# Mutations in a minibinder against a bacterial 8-oxo-dGTP diphosphatase

The binder covers a surface of bacterial 8-oxo-dGTP diphosphatase formed by an exposed strand, the neighbouring C-terminal helix and the segment leading into that helix. Every structure and outcome described here is computed, and none is measured.

Target sequence: MLRVVVGLVCNSHKQILIALRGEQQHQGGLWEFPGGKLEPGENESDGLIRELQEELDITVTDSKFFLTTSFDYRDKFVELSVYKVKAFLGEPAGNEGQELRWVCINDLDCEDFPAGNGPIILALKKTMN

Starting binder sequence: MTAEEVRRIMRNGTPEEMRRLLEEFMRSDEDDDEETFSIMLTMANGYEQFRYGSDEGRESVVRMFGRSEEELEELFRAFWDAVKRYQ

Co-folded model of the target and the binder:
Amino acid sequence: MLRVVVGLVCNSHKQILIALRGEQQHQGGLWEFPGGKLEPGENESDGLIRELQEELDITVTDSKFFLTTSFDYRDKFVELSVYKVKAFLGEPAGNEGQELRWVCINDLDCEDFPAGNGPIILALKKTMN
Amino acid sequence: MTAEEVRRIMRNGTPEEMRRLLEEFMRSDEDDDEETFSIMLTMANGYEQFRYGSDEGRESVVRMFGRSEEELEELFRAFWDAVKRYQ
Repeated sequence: MLRVVVGLVCNSHKQILIALRGEQQHQGGLWEFPGGKLEPGENESDGLIRELQEELDITVTDSKFFLTTSFDYRDKFVELSVYKVKAFLGEPAGNEGQELRWVCINDLDCEDFPAGNGPIILALKKTMN
Repeated sequence: MTAEEVRRIMRNGTPEEMRRLLEEFMRSDEDDDEETFSIMLTMANGYEQFRYGSDEGRESVVRMFGRSEEELEELFRAFWDAVKRYQ
């Protein structure tokens, strides 16, 4: 089982930060929420801070648990722990060369994301739109 | 709406009932109870697991809902079409 932490970075215009996956034909044309795999022994809060620093060059200073969801891929089982980022220092930048976009939550479409993100998108549309 | 009603539609409802249920869920300003919200997230997960998951994951969804694959295809299509139309 693979443990992943996800950070939802929203602004005051009901937009959420998403990143374009790099380096794949159609798979690389999909969007994703910032985050990544937890290290062995790493708690979710520390993992969230580390991943968003690595990917976005921001320092998360306040976050709140949003939801957990899981997905059974052919070759692995993934558990996503999703947090709302309440406060951070810095300006988001694509540290890994990925394109970042602010997108209206209303415009999110699960078909533009890898499988497993549907519950996150439903919850965002219900609670933050 | 109630969690009992949501479960009934999940297990035995028509695509039209599912569409209306989701439209009601998305339009409501009221706090939904935790069970109702959890079941709605389960349906969103089930859609993706059914369409894109492993064979074991797909079989698990079929067993969980207790419906044929053809019925689930129609049910999930109605569900997500309603989510997509909500603006």

The target strand includes Thr69 to Asp72, while the helix presents Pro119, Leu122 and Lys126. The 87-residue binder meets this surface mainly through its third helix, flanked by the second and fifth. Each mutant is made from, and compared with, the working design, meaning the best so far.

## 1. D32E + Q49M

Should D32E + Q49M be made, recognition of the target is predicted to continue essentially unaltered. Binder residue 32, in a loop, gives up its salt bridge to target Lys126. In helix 3, Met49 still lies against target Phe71 and Asp72 but cannot make the glutamine's hydrogen bond to the Asp72 backbone. Neither polar contact appears essential, and the starting sequence stays.

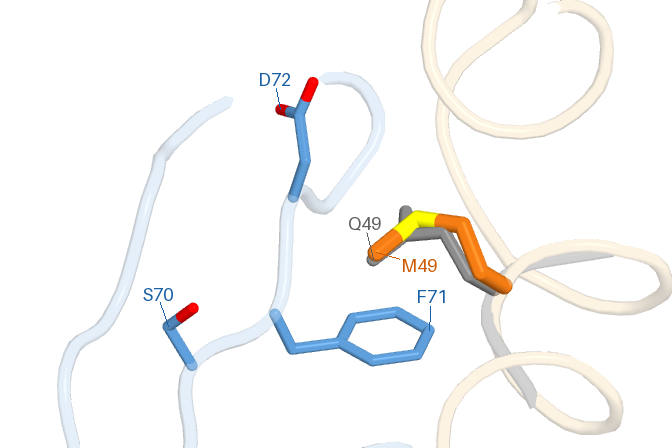
Q49M beside target Ser70, Phe71 and Asp72, with the old side chain gray, the new one orange and target residues blue. Dashes in these pictures mark polar contacts in a single prediction; only those that persist from model to model count as bonds in the text.

## 2. Q87N

Carrying Q87N, the binder is expected to attach with about equal firmness. Its terminal residue loses a backbone hydrogen bond to target Asn106, and its Val83 leaves target Leu122. A new salt bridge from binder Lys84 to target Glu111 may compensate. The mutation is not retained.

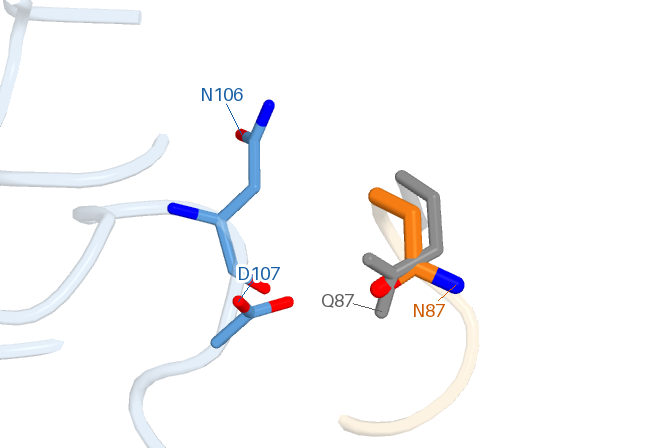
Q87N with target Asn106 and Asp107.

## 3. N45H + Q49F

Where N45H + Q49F is made, predicted affinity falls sharply. Binder Asn45 and Gln49 had hydrogen-bonded along the target strand, to Thr69 and the backbones of Ser70 and Asp72. The binder now adopts a different pose, with His45 against target Gly116 and Phe49 against target Tyr73. Replacing both amides with rings probably disrupts alignment with the strand, and the pair is discarded.

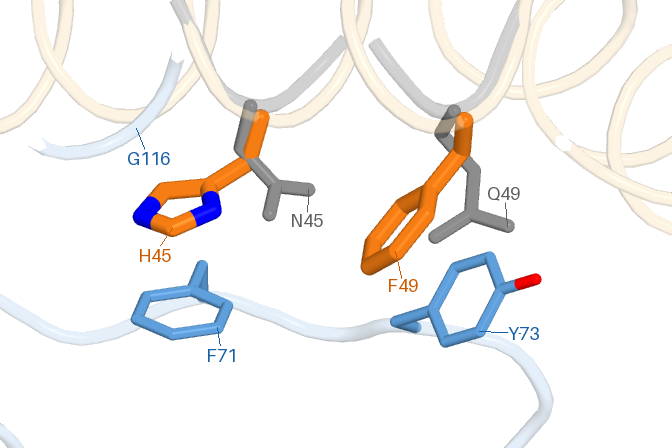
N45H + Q49F with target Phe71, Tyr73 and Gly116, the old binder laid onto the new pose.

## 4. E30R

Should E30R be made, modelled recognition remains much the same. This binder loop residue only grazes target Lys126 with either charge, which may explain the tolerance. The working design is unchanged.

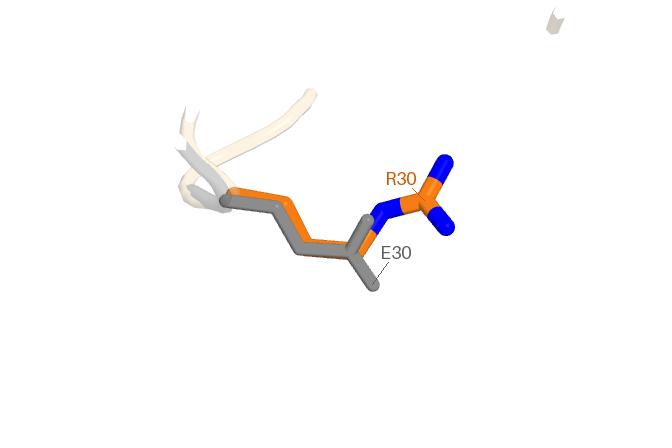
E30R, with no target residue near enough to be drawn.

## 5. F25Y + E48L + K84R

Carrying F25Y + E48L + K84R, the binder is predicted to attach less firmly. Its Tyr25 keeps the contacts with target Lys126, and its Arg84 finds no stable partner. Binder Glu48, in helix 3, had hydrogen-bonded to the target backbone at Gly116, Asn117 and Gly118, whereas Leu48 merely rests against Gly118 and Pro119. Leaving that backbone without a polar partner is the likeliest cost. The set is dropped.

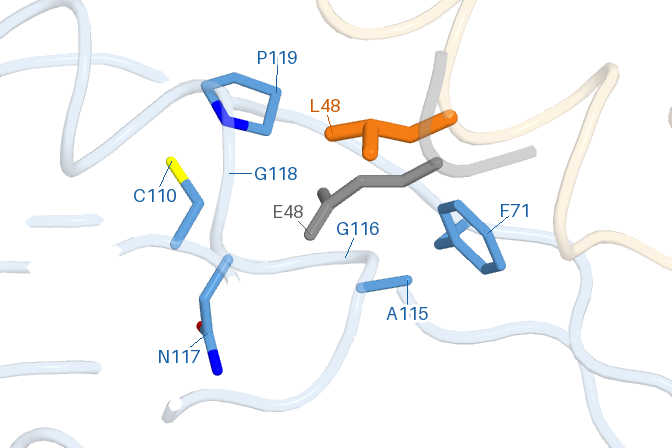
E48L with target Phe71 and Ala115 to Pro119.

## 6. E30L + E48P + G57K

Where E30L + E48P + G57K is made, computed affinity slips. Binder Leu30 gains contact with target Lys126 and Thr127, and binder Lys57 with target Asp72. Pro48 still touches target Phe71 and Ala115, but the hydrogen bonds to Gly116 through Gly118 are gone, and proline may also strain helix 3. These losses seem to outweigh the gains, and nothing is kept.

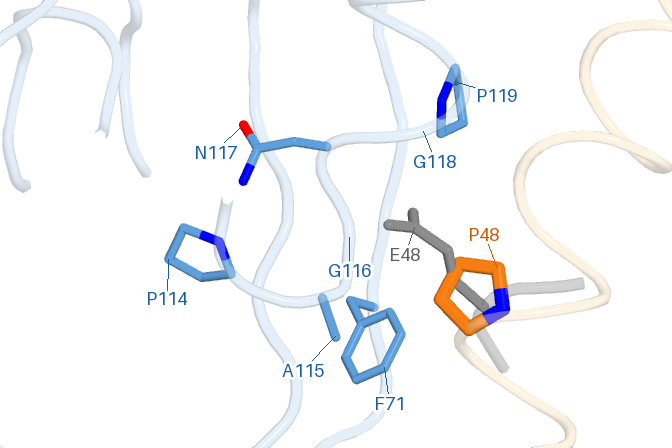
E48P with target Phe71 and Pro114 to Pro119.

## 7. E48Q + Y86H

Should E48Q + Y86H be made, recognition is predicted to improve. Binder Gln48 preserves the glutamate's packing and its hydrogen bonds to the target backbone from Gly116 to Gly118. A neutral amide may be cheaper to bury there than a carboxylate. Near the binder's C-terminus, His86 hydrogen-bonds to target Asn129, which the tyrosine only brushed. Either change could be responsible, and both enter the working design.

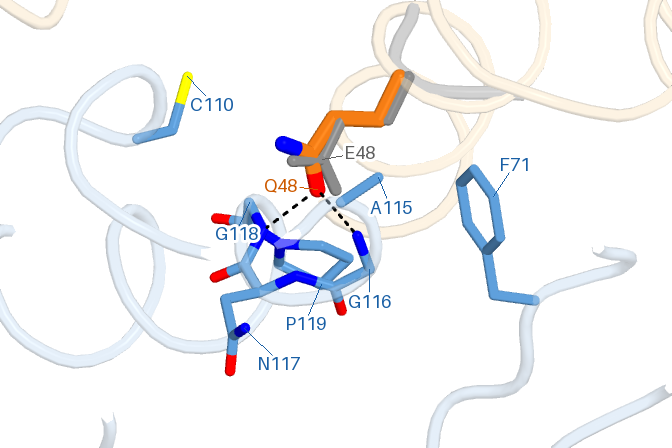
E48Q with target Phe71 and Ala115 to Pro119.

## 8. Q49F + Y52R

Carrying Q49F + Y52R, the binder is expected to hold less firmly. Its Arg52 trades the tyrosine's contact with target Ala115 for a salt bridge to Glu111 and backbone hydrogen bonds nearby. Phe49 stays on target Phe71 but abandons Asp72, and binder Phe37 loses target Ala123 and Thr127. The new contacts apparently disturb the fit along helix 3, and the pair is set aside.

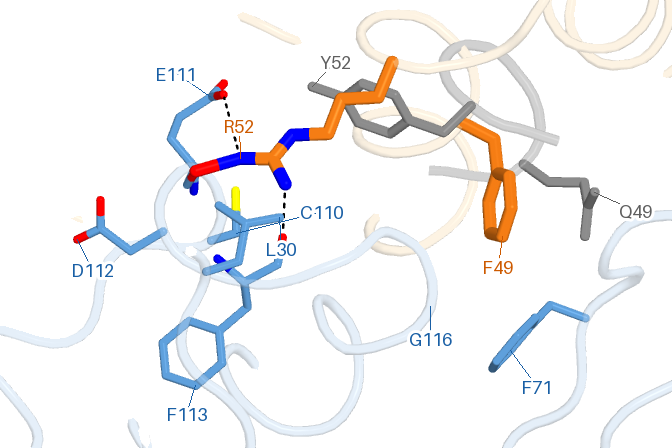
Q49F + Y52R with target Phe71, Cys110 to Phe113 and Gly116.

## 9. M26K + E30M

Where M26K + E30M is made, predicted affinity declines. Binder Met26, in helix 2, had lain against target Lys125 and Lys126. Lys26 loses that packing, making only a backbone hydrogen bond to target Asn129, while Met30 stays peripheral. A positive charge beside these lysines is plausibly unfavorable. Neither mutation is retained.

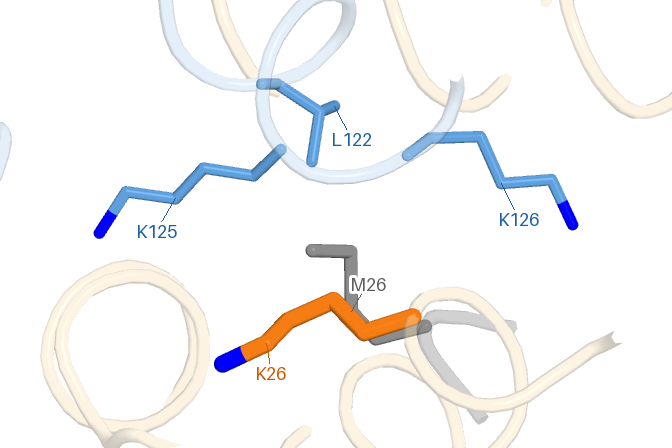
M26K with target Leu122, Lys125 and Lys126.

## 10. S28E + Q49L + G57K

Should S28E + Q49L + G57K be made, predicted recognition deteriorates severely. Beforehand, binder Ser28 makes a backbone hydrogen bond to target Lys126, Gln49 engages target Phe71 and Asp72, and Gly57 sits at the edge of Asp72. The mutant cannot be placed reliably on the target, so its contacts offer no explanation. It is discarded.

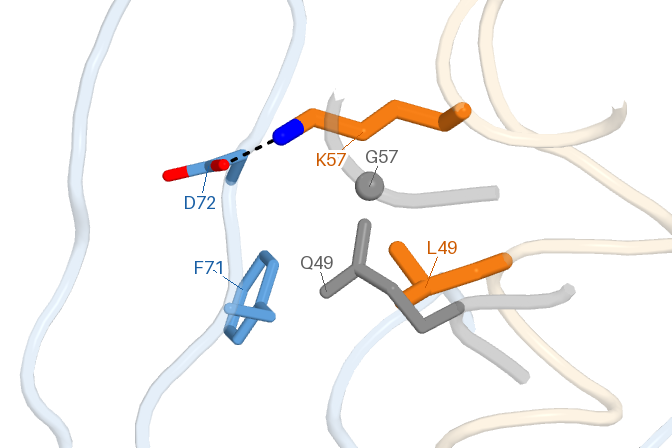
Q49L + G57K with target Phe71 and Asp72.

## 11. N45D + R51M

Carrying N45D + R51M, the binder is predicted to attach less firmly. Its Asp45 loses the hydrogen bond to the target Ser70 backbone and most contact with Pro119, and its Gln49 lets go of target Asp72. Binder residue 51 was marginal to begin with. Aspartate cannot donate a hydrogen bond as asparagine does, which may loosen the hold on the strand. The pair is dropped.

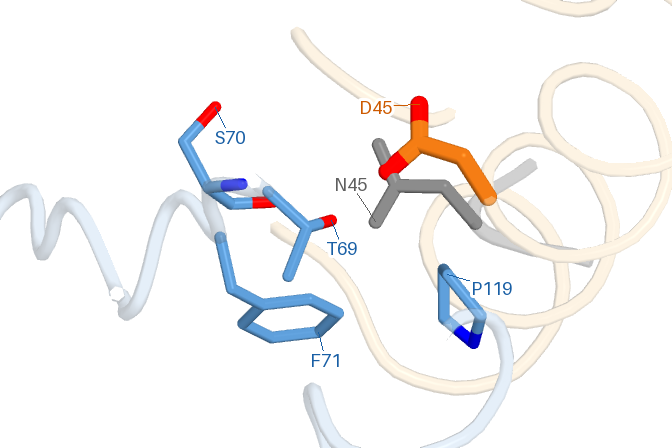
N45D with target Thr69, Ser70, Phe71 and Pro119.

## 12. F25Y + Q48L

Where F25Y + Q48L is made, modelled affinity drops steeply. Binder Tyr25 still touches target Lys126, though without the backbone hydrogen bond. As in mutant 5, Leu48 shifts toward target Gly118 and Pro119, giving up Phe71 and the backbone hydrogen bonds. The loss of a polar group at 48 is the stronger suspect, although these mutants share F25Y too. Neither change is kept.

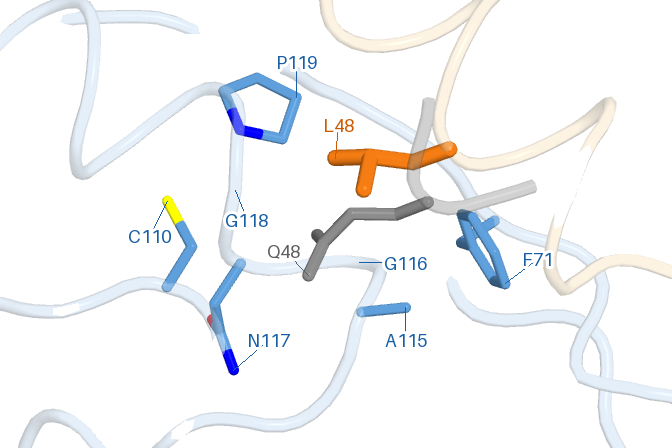
Q48L with target Phe71 and Ala115 to Pro119.

## 13. E30R + N45I

Should E30R + N45I be made, recognition is expected to deteriorate greatly. Binder Arg30 remains at the fringe, while Ile45 keeps contact with target Pro119 but cannot hydrogen-bond to the Ser70 backbone. E30R alone made little difference in mutant 4, so the missing amide at 45 is the probable cause. The working design stands.

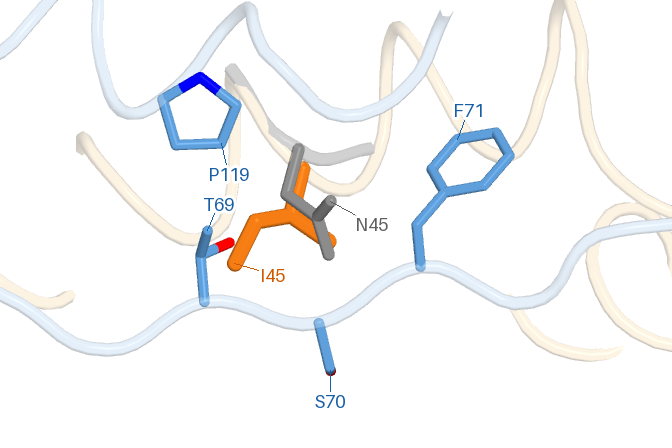
N45I with target Thr69, Ser70, Phe71 and Pro119.

## 14. F25W + Q48T

Carrying F25W + Q48T, the binder is predicted to attach far less firmly. Its Trp25 keeps target Lys126 and adds Leu122, but its Thr48 touches only target Phe71. Binder Leu41 and Asn45 also lose target Pro119. Threonine is polar but probably too short to reach the backbone that glutamine engages. Both mutations are discarded.

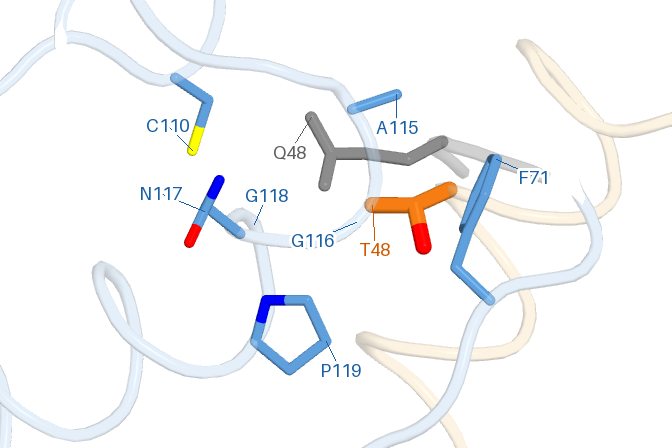
Q48T with target Phe71 and Ala115 to Pro119.

## 15. F37K + A44L

Where F37K + A44L is made, computed affinity falls heavily. Both positions lie in binder helix 3, facing the target helix. Phe37 had covered target Ala123, Lys126 and Thr127, whereas Lys37 makes no lasting contact. Leu44 adds target Gly118 to the alanine's contacts, but binder Trp80 loses that residue. Lost aromatic packing, crowding at 44 or both could be responsible, and neither mutation is kept.

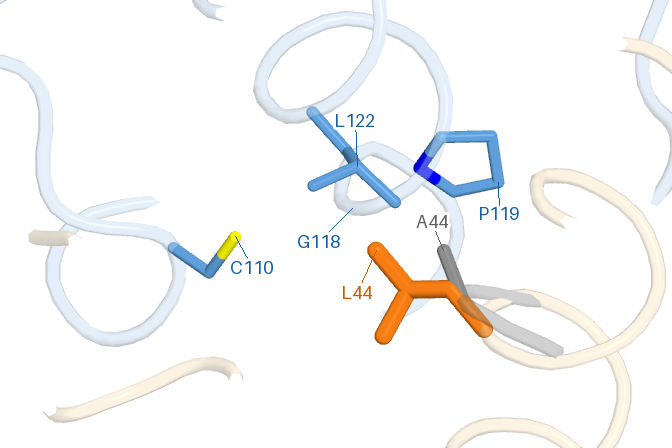
A44L with target Cys110, Gly118, Pro119 and Leu122.

## 16. M26L

Should M26L be made, recognition is predicted to improve. Like the methionine, binder Leu26 lies against target Lys125 and Lys126, and binder Val83 gains a backbone hydrogen bond to Lys125. The less flexible leucine may sit better against the lysines' hydrocarbon stems, although the contacts change little. M26L joins the working design.

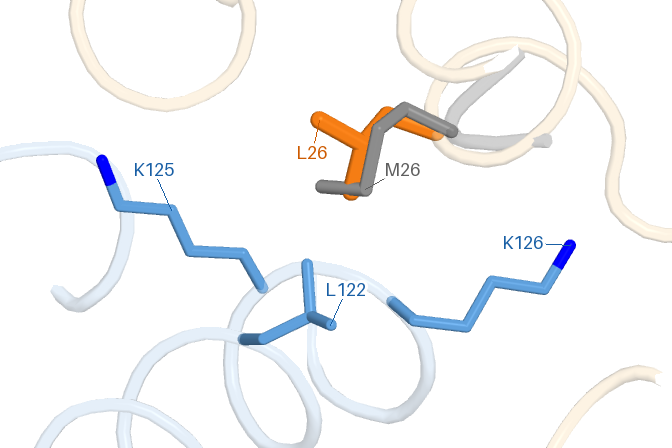
M26L with target Leu122, Lys125 and Lys126.

## 17. F25Y + Y47L + K84R

Carrying F25Y + Y47L + K84R, the binder is expected to attach more firmly. Its Tyr25 keeps the phenylalanine's contacts with target Leu122 and Lys126. Leu47, in helix 3, gives up the tyrosine's hydrogen bond to target Glu111, while Arg84, in helix 5, forms salt bridges to both Asp109 and Glu111, where lysine reached only Asp109. Binder Gln48 exchanges its bonds to the target Gly116 and Asn117 backbone for one to Ala115.

Removing Tyr47 may free Glu111 for the arginine, though no mutation is tested alone. F25Y and K84R also occur in mutant 5, which strengthens the case against Leu48 there. All three mutations are carried forward.

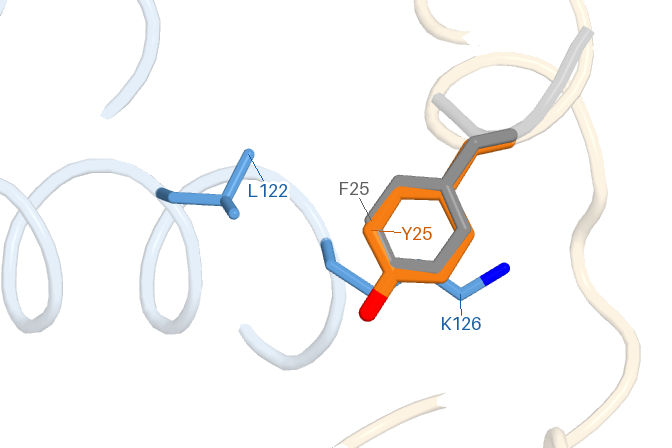
F25Y with target Leu122 and Lys126.

## 18. I9T + M64E + W80M

Where I9T + M64E + W80M is made, predicted affinity drops sharply. Binder Met80, in helix 5, keeps target Cys110 and reaches Glu111 but loses the tryptophan's contact with Gly118. Binder residues 9 and 64, in helices 1 and 4, make no stable target contact before or after, yet polar replacements could destabilize the fold. The causes cannot be separated, and the set is dropped.

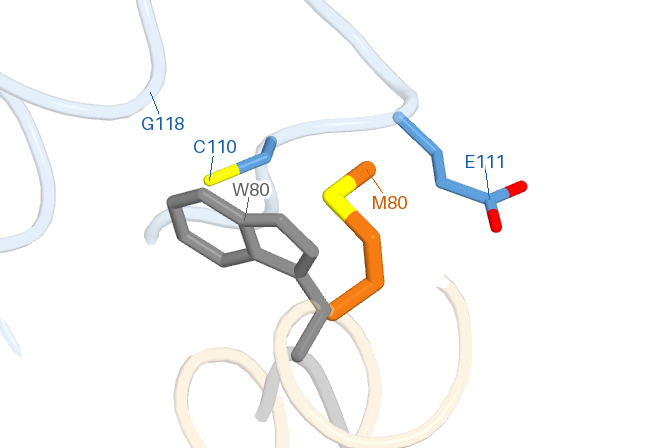
W80M with target Cys110, Glu111 and Gly118.

## 19. M40F

Should M40F be made, modelled recognition continues about as before. Either side chain at this binder helix 3 position only skims target Leu122, and binder Tyr25 loses its contact there. The ring seems to add nothing useful and is not retained.

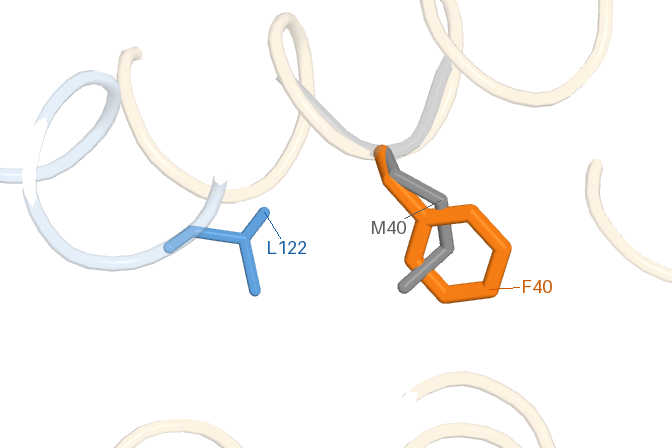
M40F with target Leu122.

## The resulting design

Mutant 17 is the best overall, carrying F25Y + M26L + Y47L + E48Q + K84R + Y86H. Its interface is modelled with confidence, and it is predicted to bind far better than the starting design.

Final binder sequence: MTAEEVRRIMRNGTPEEMRRLLEEYLRSDEDDDEETFSIMLTMANGLQQFRYGSDEGRESVVRMFGRSEEELEELFRAFWDAVRRHQ

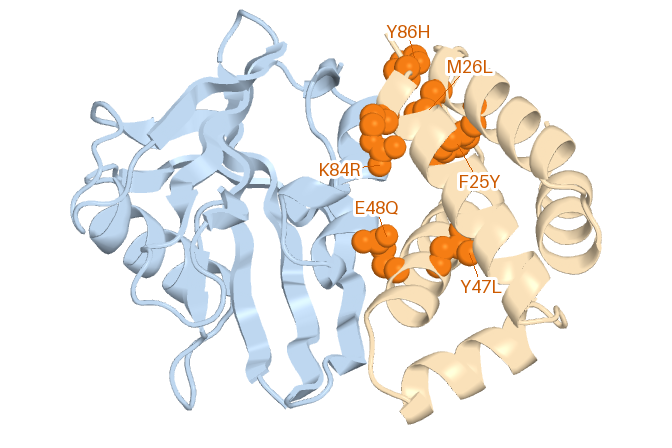
The final complex, with the target pale blue, the binder pale orange and side chains that differ from the start as orange spheres.

## What the predictions favor against this target

At the centre, the predictions favor amides on binder helix 3. Asn45 hydrogen-bonds to target Thr69 and the Ser70 backbone, and Gln48 lies against target Phe71 while reaching the backbone around Ala115 to Gly118. Every mutant with His, Asp or Ile at 45, or Leu, Pro or Thr at 48, fares worse, although each carries other changes. Binder Gln49 and Ser54 engage target Asp72. Methionine appears tolerated at 49, whereas phenylalanine and leucine occur only in poorer mutants.

Along the target helix, the predictions favor nonpolar surfaces: Tyr or Phe at binder position 25, Leu26 against target Lys125 and Lys126, Phe37 against Ala123, Leu41 and a small Ala44 against Pro119, and Trp80 against Cys110 and Gly118. At the rim, binder Arg84, accompanied by Leu47, complements target Asp109 and Glu111, while binder positions 30, 32, 40 and 87 tolerate some change.

The results argue against lysine at binder positions 26 and 37, near the target's own lysines, against polar replacements for the binder's nonpolar residues away from the interface, and against new peripheral contacts gained at the expense of the central fit.